# Shaping an antibody against a KaiB family protein

The starting design is an antibody Fv whose heavy and light chains sit across a helix of the target, reaching a loop at one end and a strand alongside. The target is a circadian clock KaiB family protein from Longimicrobium sp., possibly a single domain of it.

Target sequence: MHPHAPASPPDARPEVHLRLFVAGNAPNSLAALRSLRTLQEELEAGPVRVCVEVVDVAVDPAPALRDGVVVTPTLLRAEAPGVRVLGNLSDAAAVRNALKL

Starting design: VH: DVQLQESGPSLVKPSQTLSLTCSVTGDSVSRNDWSWIRKFPGNRLEYMGYVRDDGSAEYNPSLKSRISITRDTSKNQYYLDLNSVTTEDTATYYCANYLFGYWGQGTLVTVSA VL: DIVLTQSPATLSVTPGNSVSLSCRASQSISFLLHWYQQKSHESPRLLIKFAKLRASGIPSRFSGSGSGTDFTLSINSVETEDFGMYFCQQLDTDPTTFGGGTKLEIK

Every structure and every verdict on binding here comes from computation, not measurement. Numbering runs sequentially along each chain and follows no antibody scheme. H: and L: mark the heavy and light chains, and residues without a prefix belong to the target.

At the outset, H:Tyr98 and H:Leu99 rest on Leu30, while L:Phe31 and L:Phe50 cover Leu33 and Val54. L:Leu32 lies against the helix, and L:Asp92, L:Asp94 and L:Lys49 form salt bridges with Arg37, Arg34 and Asp56, respectively. Each round changes the current lead, the best design so far, and is compared with it.

## The helix face and the Asn25 loop

H:Tyr98, in CDR-H3, leans its ring on Leu30. What does H:Tyr98Arg do? It outperforms the starting design in silico and becomes the current lead. The new arginine lies close to Arg34, where like charges would ordinarily repel, so the contacts do not explain the gain.

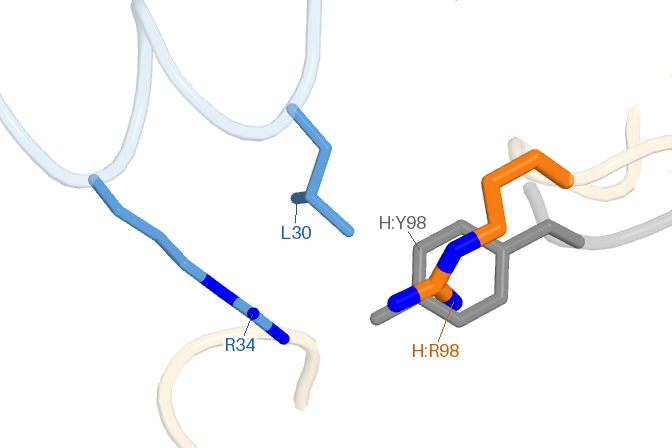
H:Tyr98Arg beside Leu30 and Arg34, with the old side chain gray, the new one orange and target residues blue. Dashes in these pictures mark polar contacts in a single prediction; the text follows the consensus of the predictions, so the two can differ.

L:Leu32 nestles against Leu33, Arg34 and Arg37, while L:Asp92 pairs with Arg37 and makes a backbone hydrogen bond with Arg34. How does L:Leu32Val + L:Asp92Glu fare? The predicted loss is large, and the antibody can no longer be placed reliably. Both replacements keep the chemistry but change the reach, which suggests a tight fit at one or both positions.

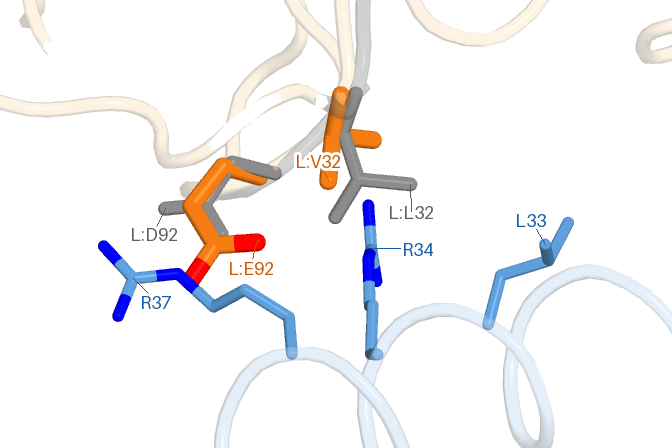
L:Leu32Val + L:Asp92Glu, overlaid on the earlier pose, with Leu33, Arg34 and Arg37.

At the target's loop, H:Asp33 grazes Pro27 and H:Asn97 hydrogen-bonds to Asn25. What follows from H:Asp33Ser + H:Asn97Arg? The variant scores far below the lead, with no dependable binding arrangement. A long, charged arginine may not fit where asparagine made its bond, though the serine could share the blame.

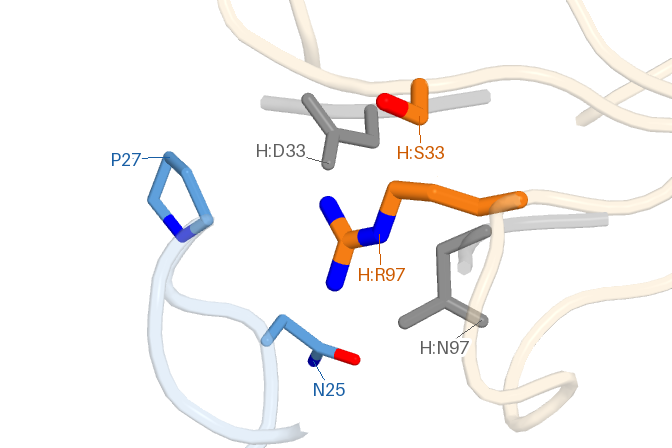
H:Asp33Ser + H:Asn97Arg near Asn25 and Pro27.

L:Leu32 still sits on the helix, and L:Ser56 only brushes Val59. What if both become aromatic, in L:Leu32Phe + L:Ser56Tyr? This design is expected to be a much weaker binder, and its position on the target is uncertain. Crowding at L:32 seems the likelier cause, since L:56 is peripheral, but neither replacement is isolated.

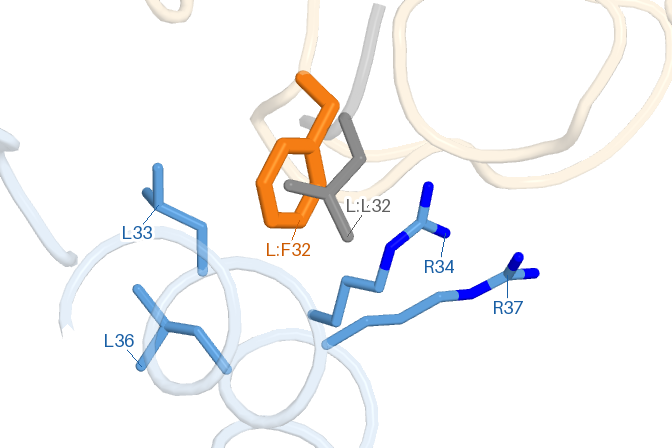
L:Leu32Phe among Leu33, Arg34, Leu36 and Arg37.

## The rim and the light-chain contacts

H:Arg31 skims Pro27, H:Arg98 lies near Arg34, and L:Leu53 lightly meets Val54 and Asp56. Where does H:Arg31Asp + H:Arg98Tyr + L:Leu53Ile land? It underperforms the lead in silico. H:Asp31 has no lasting contact, the restored tyrosine returns to Leu30, and L:Ile53 rests on Asp56. H:Leu99 now reaches Asn25, but H:Asn97 and H:Tyr102 lose their hydrogen bonds to it. Undoing the earlier gain at H:98 is a plausible contributor.

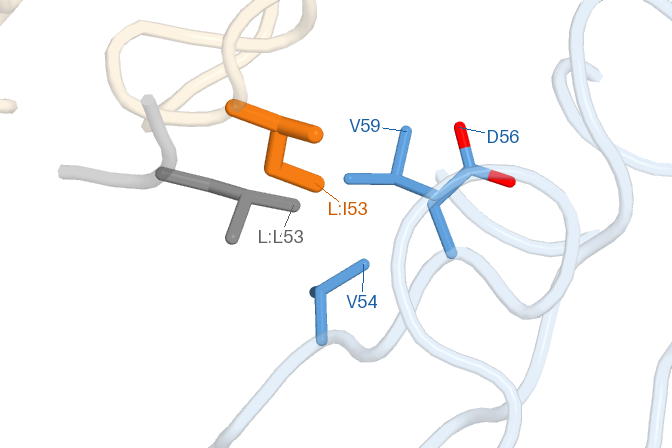
L:Leu53Ile beside Val54, Asp56 and Val59.

H:Asp53, in CDR-H2, has only a glancing contact with Pro27. How does trimming it with H:Asp53Ala turn out? The prediction is about unchanged, so the lead stays. Alanine makes no consistent contact, and the bond from H:Tyr102 to Asn25 disappears. Apparently neither that bond nor the aspartate carries much weight.

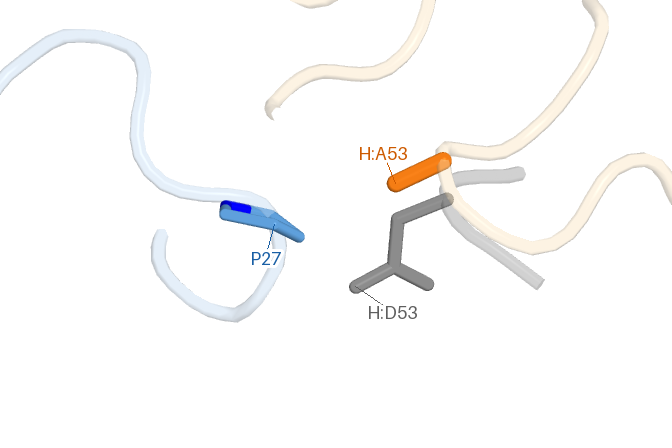
H:Asp53Ala near Pro27.

In the lead, L:Ser30 touches Arg37 and hydrogen-bonds to Gln40. L:Phe31 spreads over Leu33, Leu36, Arg37, Val52 and Val54, and L:Asp94 pairs with Arg34. What comes of L:Ser30Asn + L:Phe31Leu + L:Asp94Ala? It is predicted to weaken binding severely, leaving no trustworthy pose. Leucine offers less surface than a ring and alanine cannot form a salt bridge. Either could matter, as could the larger residue at L:30.

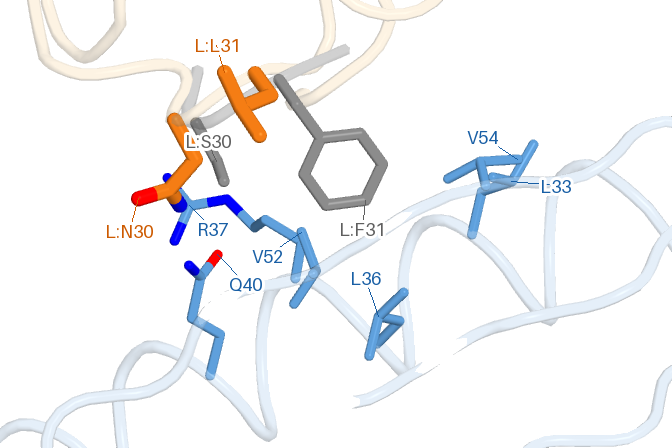
L:Ser30Asn and L:Phe31Leu, overlaid on the earlier pose, with Leu33, Leu36, Arg37, Gln40, Val52 and Val54.

L:Leu53 sits at the fringe of Val54 and Asp56. What does a positive charge do there, in L:Leu53Lys? The variant scores level with the lead and is not kept. Lysine merely grazes Val54 and forms no salt bridge with Asp56. Elsewhere, H:Asn32 and H:Leu99 gain contacts while L:Phe31 and H:Tyr102 lose some, perhaps an even trade.

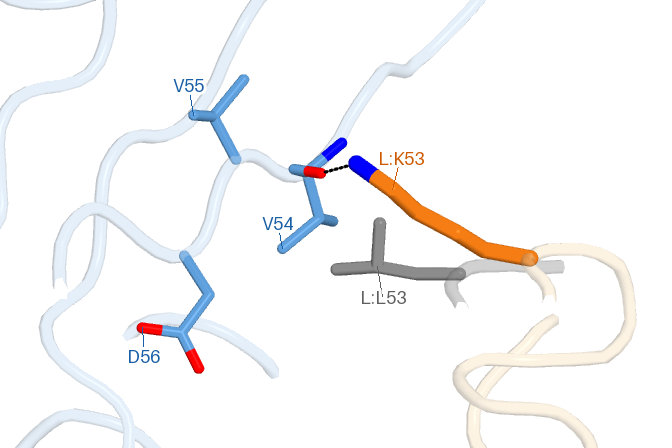
L:Leu53Lys beside Val54, Val55 and Asp56.

Take that same fringe leucine together with L:Asp94, the partner of Arg34. How does L:Leu53Val + L:Asp94Glu compare? The result is a predicted loss. Glutamate keeps the salt bridge and also lies against Arg34, while valine just reaches Val54. H:Asn32 meets Asn25 as H:Tyr102 leaves it. These contacts offer no clear cause, but preserving a charge pair evidently does not guarantee an equal design.

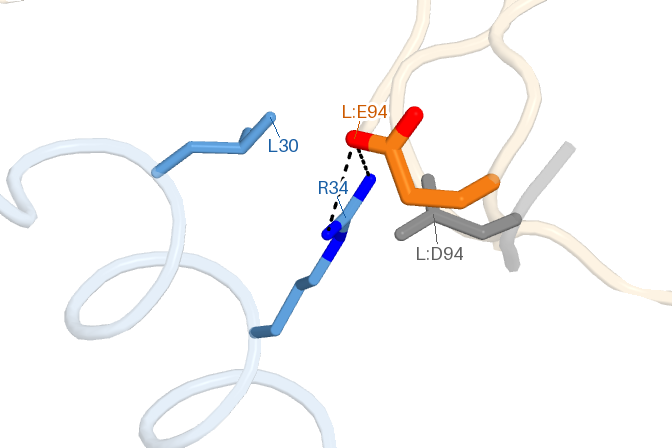
L:Asp94Glu with Leu30 and Arg34.

H:Asp53 brushes Pro27, whereas L:Asp92 engages both Arg34 and Arg37. What happens when both acids go, in H:Asp53Thr + L:Asp92Tyr? The design falls far below the lead in silico and has no reliable placement. Since H:53 tolerates alanine, suspicion falls on L:92, where tyrosine adds bulk and removes the charge facing Arg37.

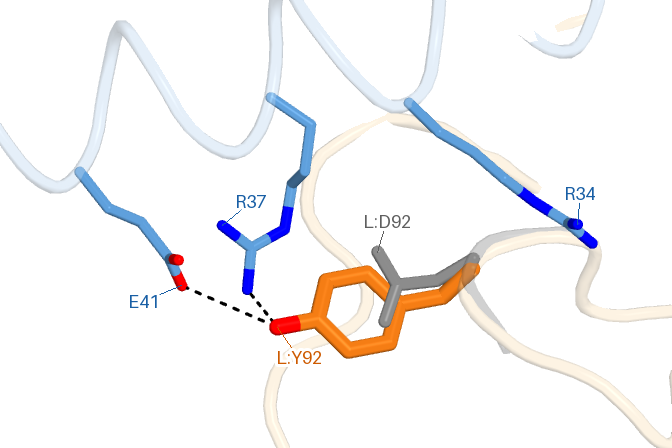
L:Asp92Tyr near Arg34, Arg37 and Glu41.

## CDR-L1 and the Pro27 edge

L:Ile29 is only just in touch with Arg37, and L:Ser30 contacts Arg37 and Gln40. What is the effect of shrinking both, with L:Ile29Val + L:Ser30Gly? The pair is predicted to strengthen binding, and this design becomes the current lead. Valine still skims Arg37, and glycine skims Arg37 and Glu41 without the bond to Gln40. L:Ser28 gains a hydrogen bond to Arg37 and H:Asn32 meets Asn25, although L:Phe31 slips off Leu33 and Val54 and H:Tyr102 loses its bond. Smaller residues may let the loop settle differently, but their shares cannot be separated.

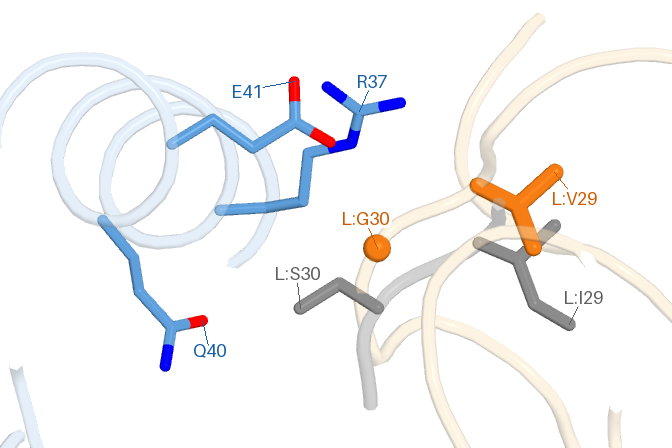
L:Ile29Val + L:Ser30Gly beside Arg37, Gln40 and Glu41.

H:Asp33 now lies at the margin of Asn25 and Pro27. What does H:Asp33Met make of that spot? It ties with the lead in silico and is set aside. Methionine settles on Pro27, a reasonable nonpolar match. L:Phe31 regains Leu33 and H:Tyr102 its bond, while H:Asn32 leaves Asn25, with no evident net benefit.

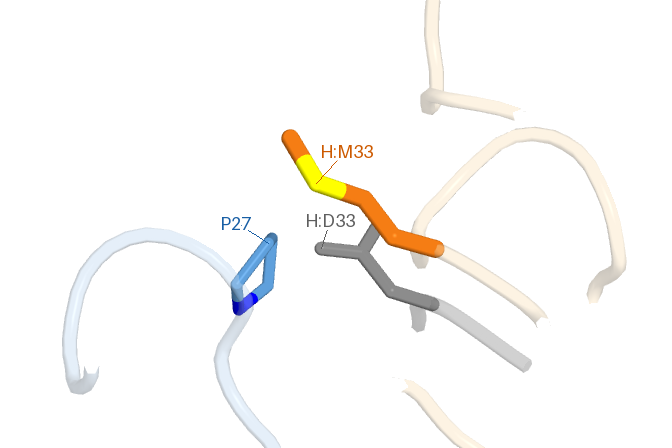
H:Asp33Met beside Pro27.

L:Ser28 hydrogen-bonds to Arg37 and Glu41. How does the much larger L:Ser28Tyr perform? Predicted binding holds about steady, and the lead is unchanged. The ring lies against those same residues, so surface contact may make up for the lost hydrogen bonds.

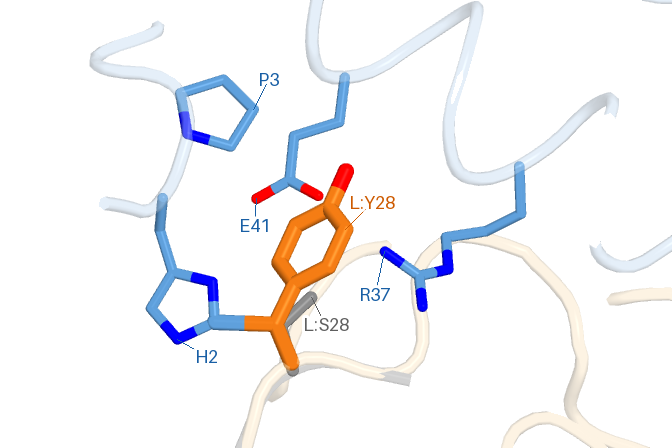
L:Ser28Tyr with Arg37, Glu41, His2 and Pro3.

In this lead, H:Asp53 rests against Pro27. What does lengthening it with H:Asp53Glu do? There is neither a predicted gain nor a loss, and it is not adopted. Glutamate touches the same proline, which has no charge to reward a longer acid.

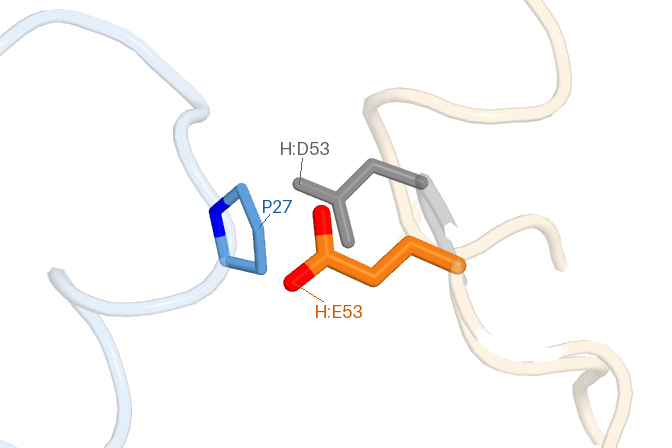
H:Asp53Glu beside Pro27.

L:Leu32 remains against Leu33, Arg34 and Arg37, with L:Asp92 engaging both arginines. What about L:Leu32Arg + L:Asp92Gly? The variant underperforms drastically in silico, and no convincing pose emerges. Adding a positive charge and removing a negative one probably suits this arginine-rich face poorly. Still, every replacement at L:32 or L:92 comes with another edit, so their individual importance is inferred.

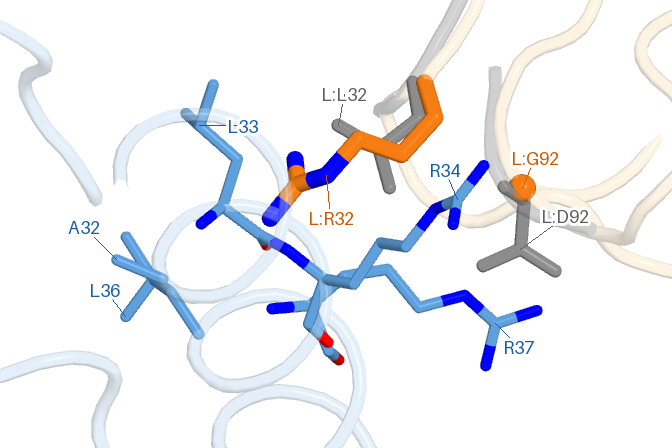
L:Leu32Arg + L:Asp92Gly, overlaid on the earlier pose, with Leu33, Arg34, Leu36 and Arg37.

## Around the perimeter

H:Asp33 grazes Asn25 and Pro27, L:Ser28 bonds to Arg37 and Glu41, and L:Leu53 brushes Val54. What does H:Asp33Met + L:Ser28Tyr + L:Leu53Gly yield? It scores above the current lead and replaces it. Methionine covers Pro27 and makes a backbone hydrogen bond with Asn25, tyrosine lies on Arg37 and Glu41, and glycine has no stable contact. L:Phe31 recovers Leu33 and Val54, while the bond from H:Asn97 to Asn25 and the salt bridge from L:Lys49 to Asp56 are lost. Methionine and tyrosine are each neutral alone, so the gain may come from the glycine or from the combination.

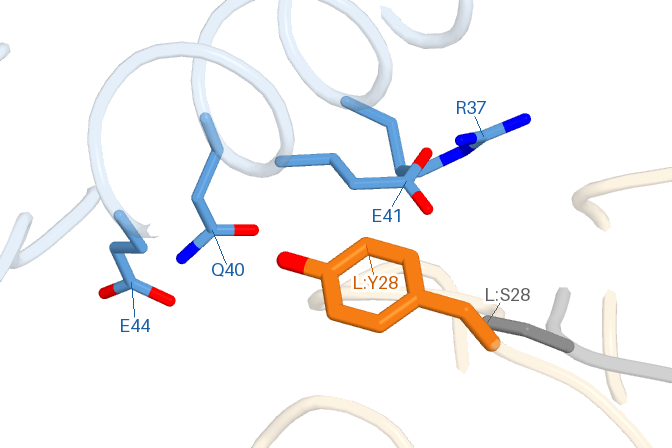
L:Ser28Tyr with Arg37, Gln40, Glu41 and Glu44.

H:Asp53 still meets Pro27, and L:Arg54 has no regular partner on the target. How does H:Asp53Asn + L:Arg54Phe do? It is expected to bind about as well as the lead, which stays. Asparagine keeps the proline contact and phenylalanine finds no partner either. H:Leu99 exchanges its contact with Leu30 for a backbone hydrogen bond with Asn25, seemingly at no cost.

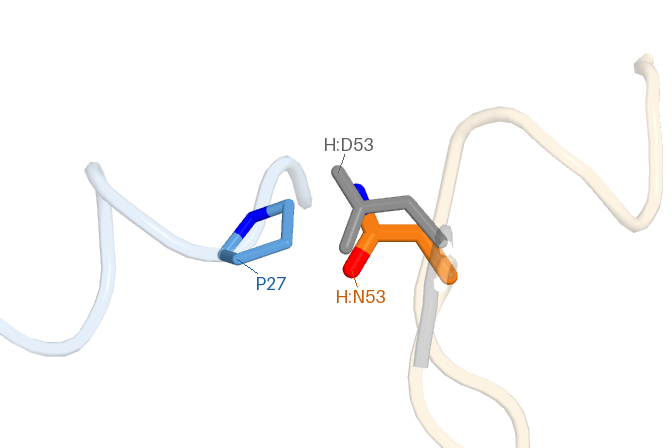
H:Asp53Asn near Pro27.

What does H:Asp53Asn do alone, at that same contact with Pro27? It too scores on a par with the lead and is not carried forward. Asparagine stays on the proline, and H:Leu99 again gains the bond with Asn25. As with alanine and glutamate, the result suggests that charge matters little here.

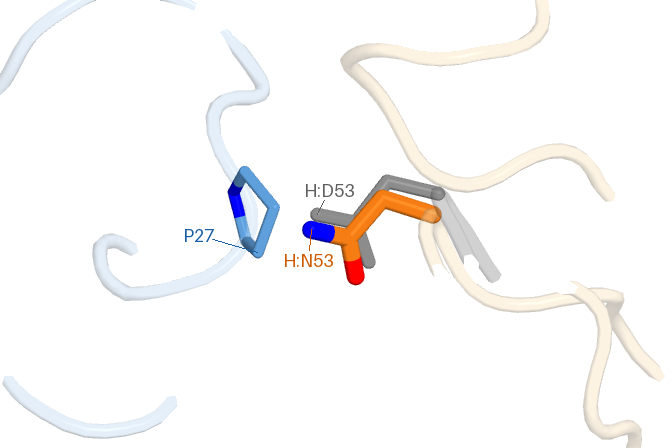
H:Asp53Asn on its own, beside Pro27.

## What this target wants

The best design overall carries H:Asp33Met + H:Tyr98Arg + L:Ser28Tyr + L:Ile29Val + L:Ser30Gly + L:Leu53Gly. It scores far above the starting design, and its interface is predicted with confidence.

Final design: VH: DVQLQESGPSLVKPSQTLSLTCSVTGDSVSRNMWSWIRKFPGNRLEYMGYVRDDGSAEYNPSLKSRISITRDTSKNQYYLDLNSVTTEDTATYYCANRLFGYWGQGTLVTVSA VL: DIVLTQSPATLSVTPGNSVSLSCRASQYVGFLLHWYQQKSHESPRLLIKFAKGRASGIPSRFSGSGSGTDFTLSINSVETEDFGMYFCQQLDTDPTTFGGGTKLEIK

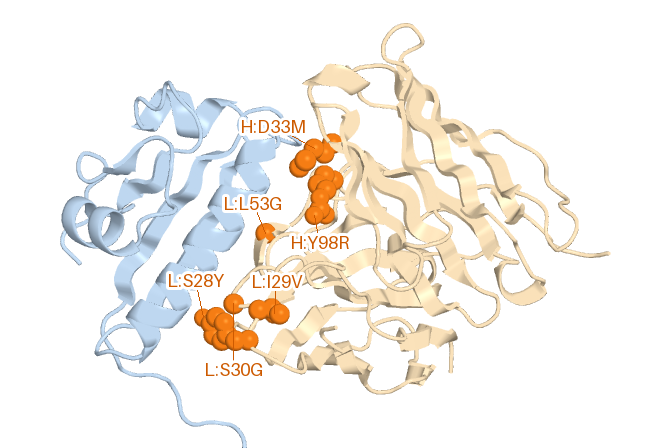
The whole final complex, with the target pale blue, the binder pale orange and side chains that differ from the start as orange spheres.

The predictions favor nonpolar cover over the helix and neighboring strand: aromatic rings at L:31 and L:50 over Leu33 and Val54, leucine at L:32 against the helix, and leucine at H:99 on Leu30 and Leu33. They also favor short acids facing the arginines, with L:Asp92 at Arg37 and L:Asp94 at Arg34.

At the loop end, arginine is preferred to tyrosine at H:98. In the final model it touches Leu30 and makes a backbone hydrogen bond with Asn25, despite the nearby Arg34. H:Asn32 and H:Asn97 lie against Asn25. Small residues at L:29 and L:30 are favored as a pair, and H:Met33, L:Tyr28 and L:Gly53 as a group, while H:53 accepts several side chains with little effect.

The predictions argue against resizing L:Leu32, altering either CDR-L3 aspartate, shrinking L:Phe31 or putting arginine at H:97, although each warning rests on combined replacements. They favor keeping that core intact and exploring around its edges.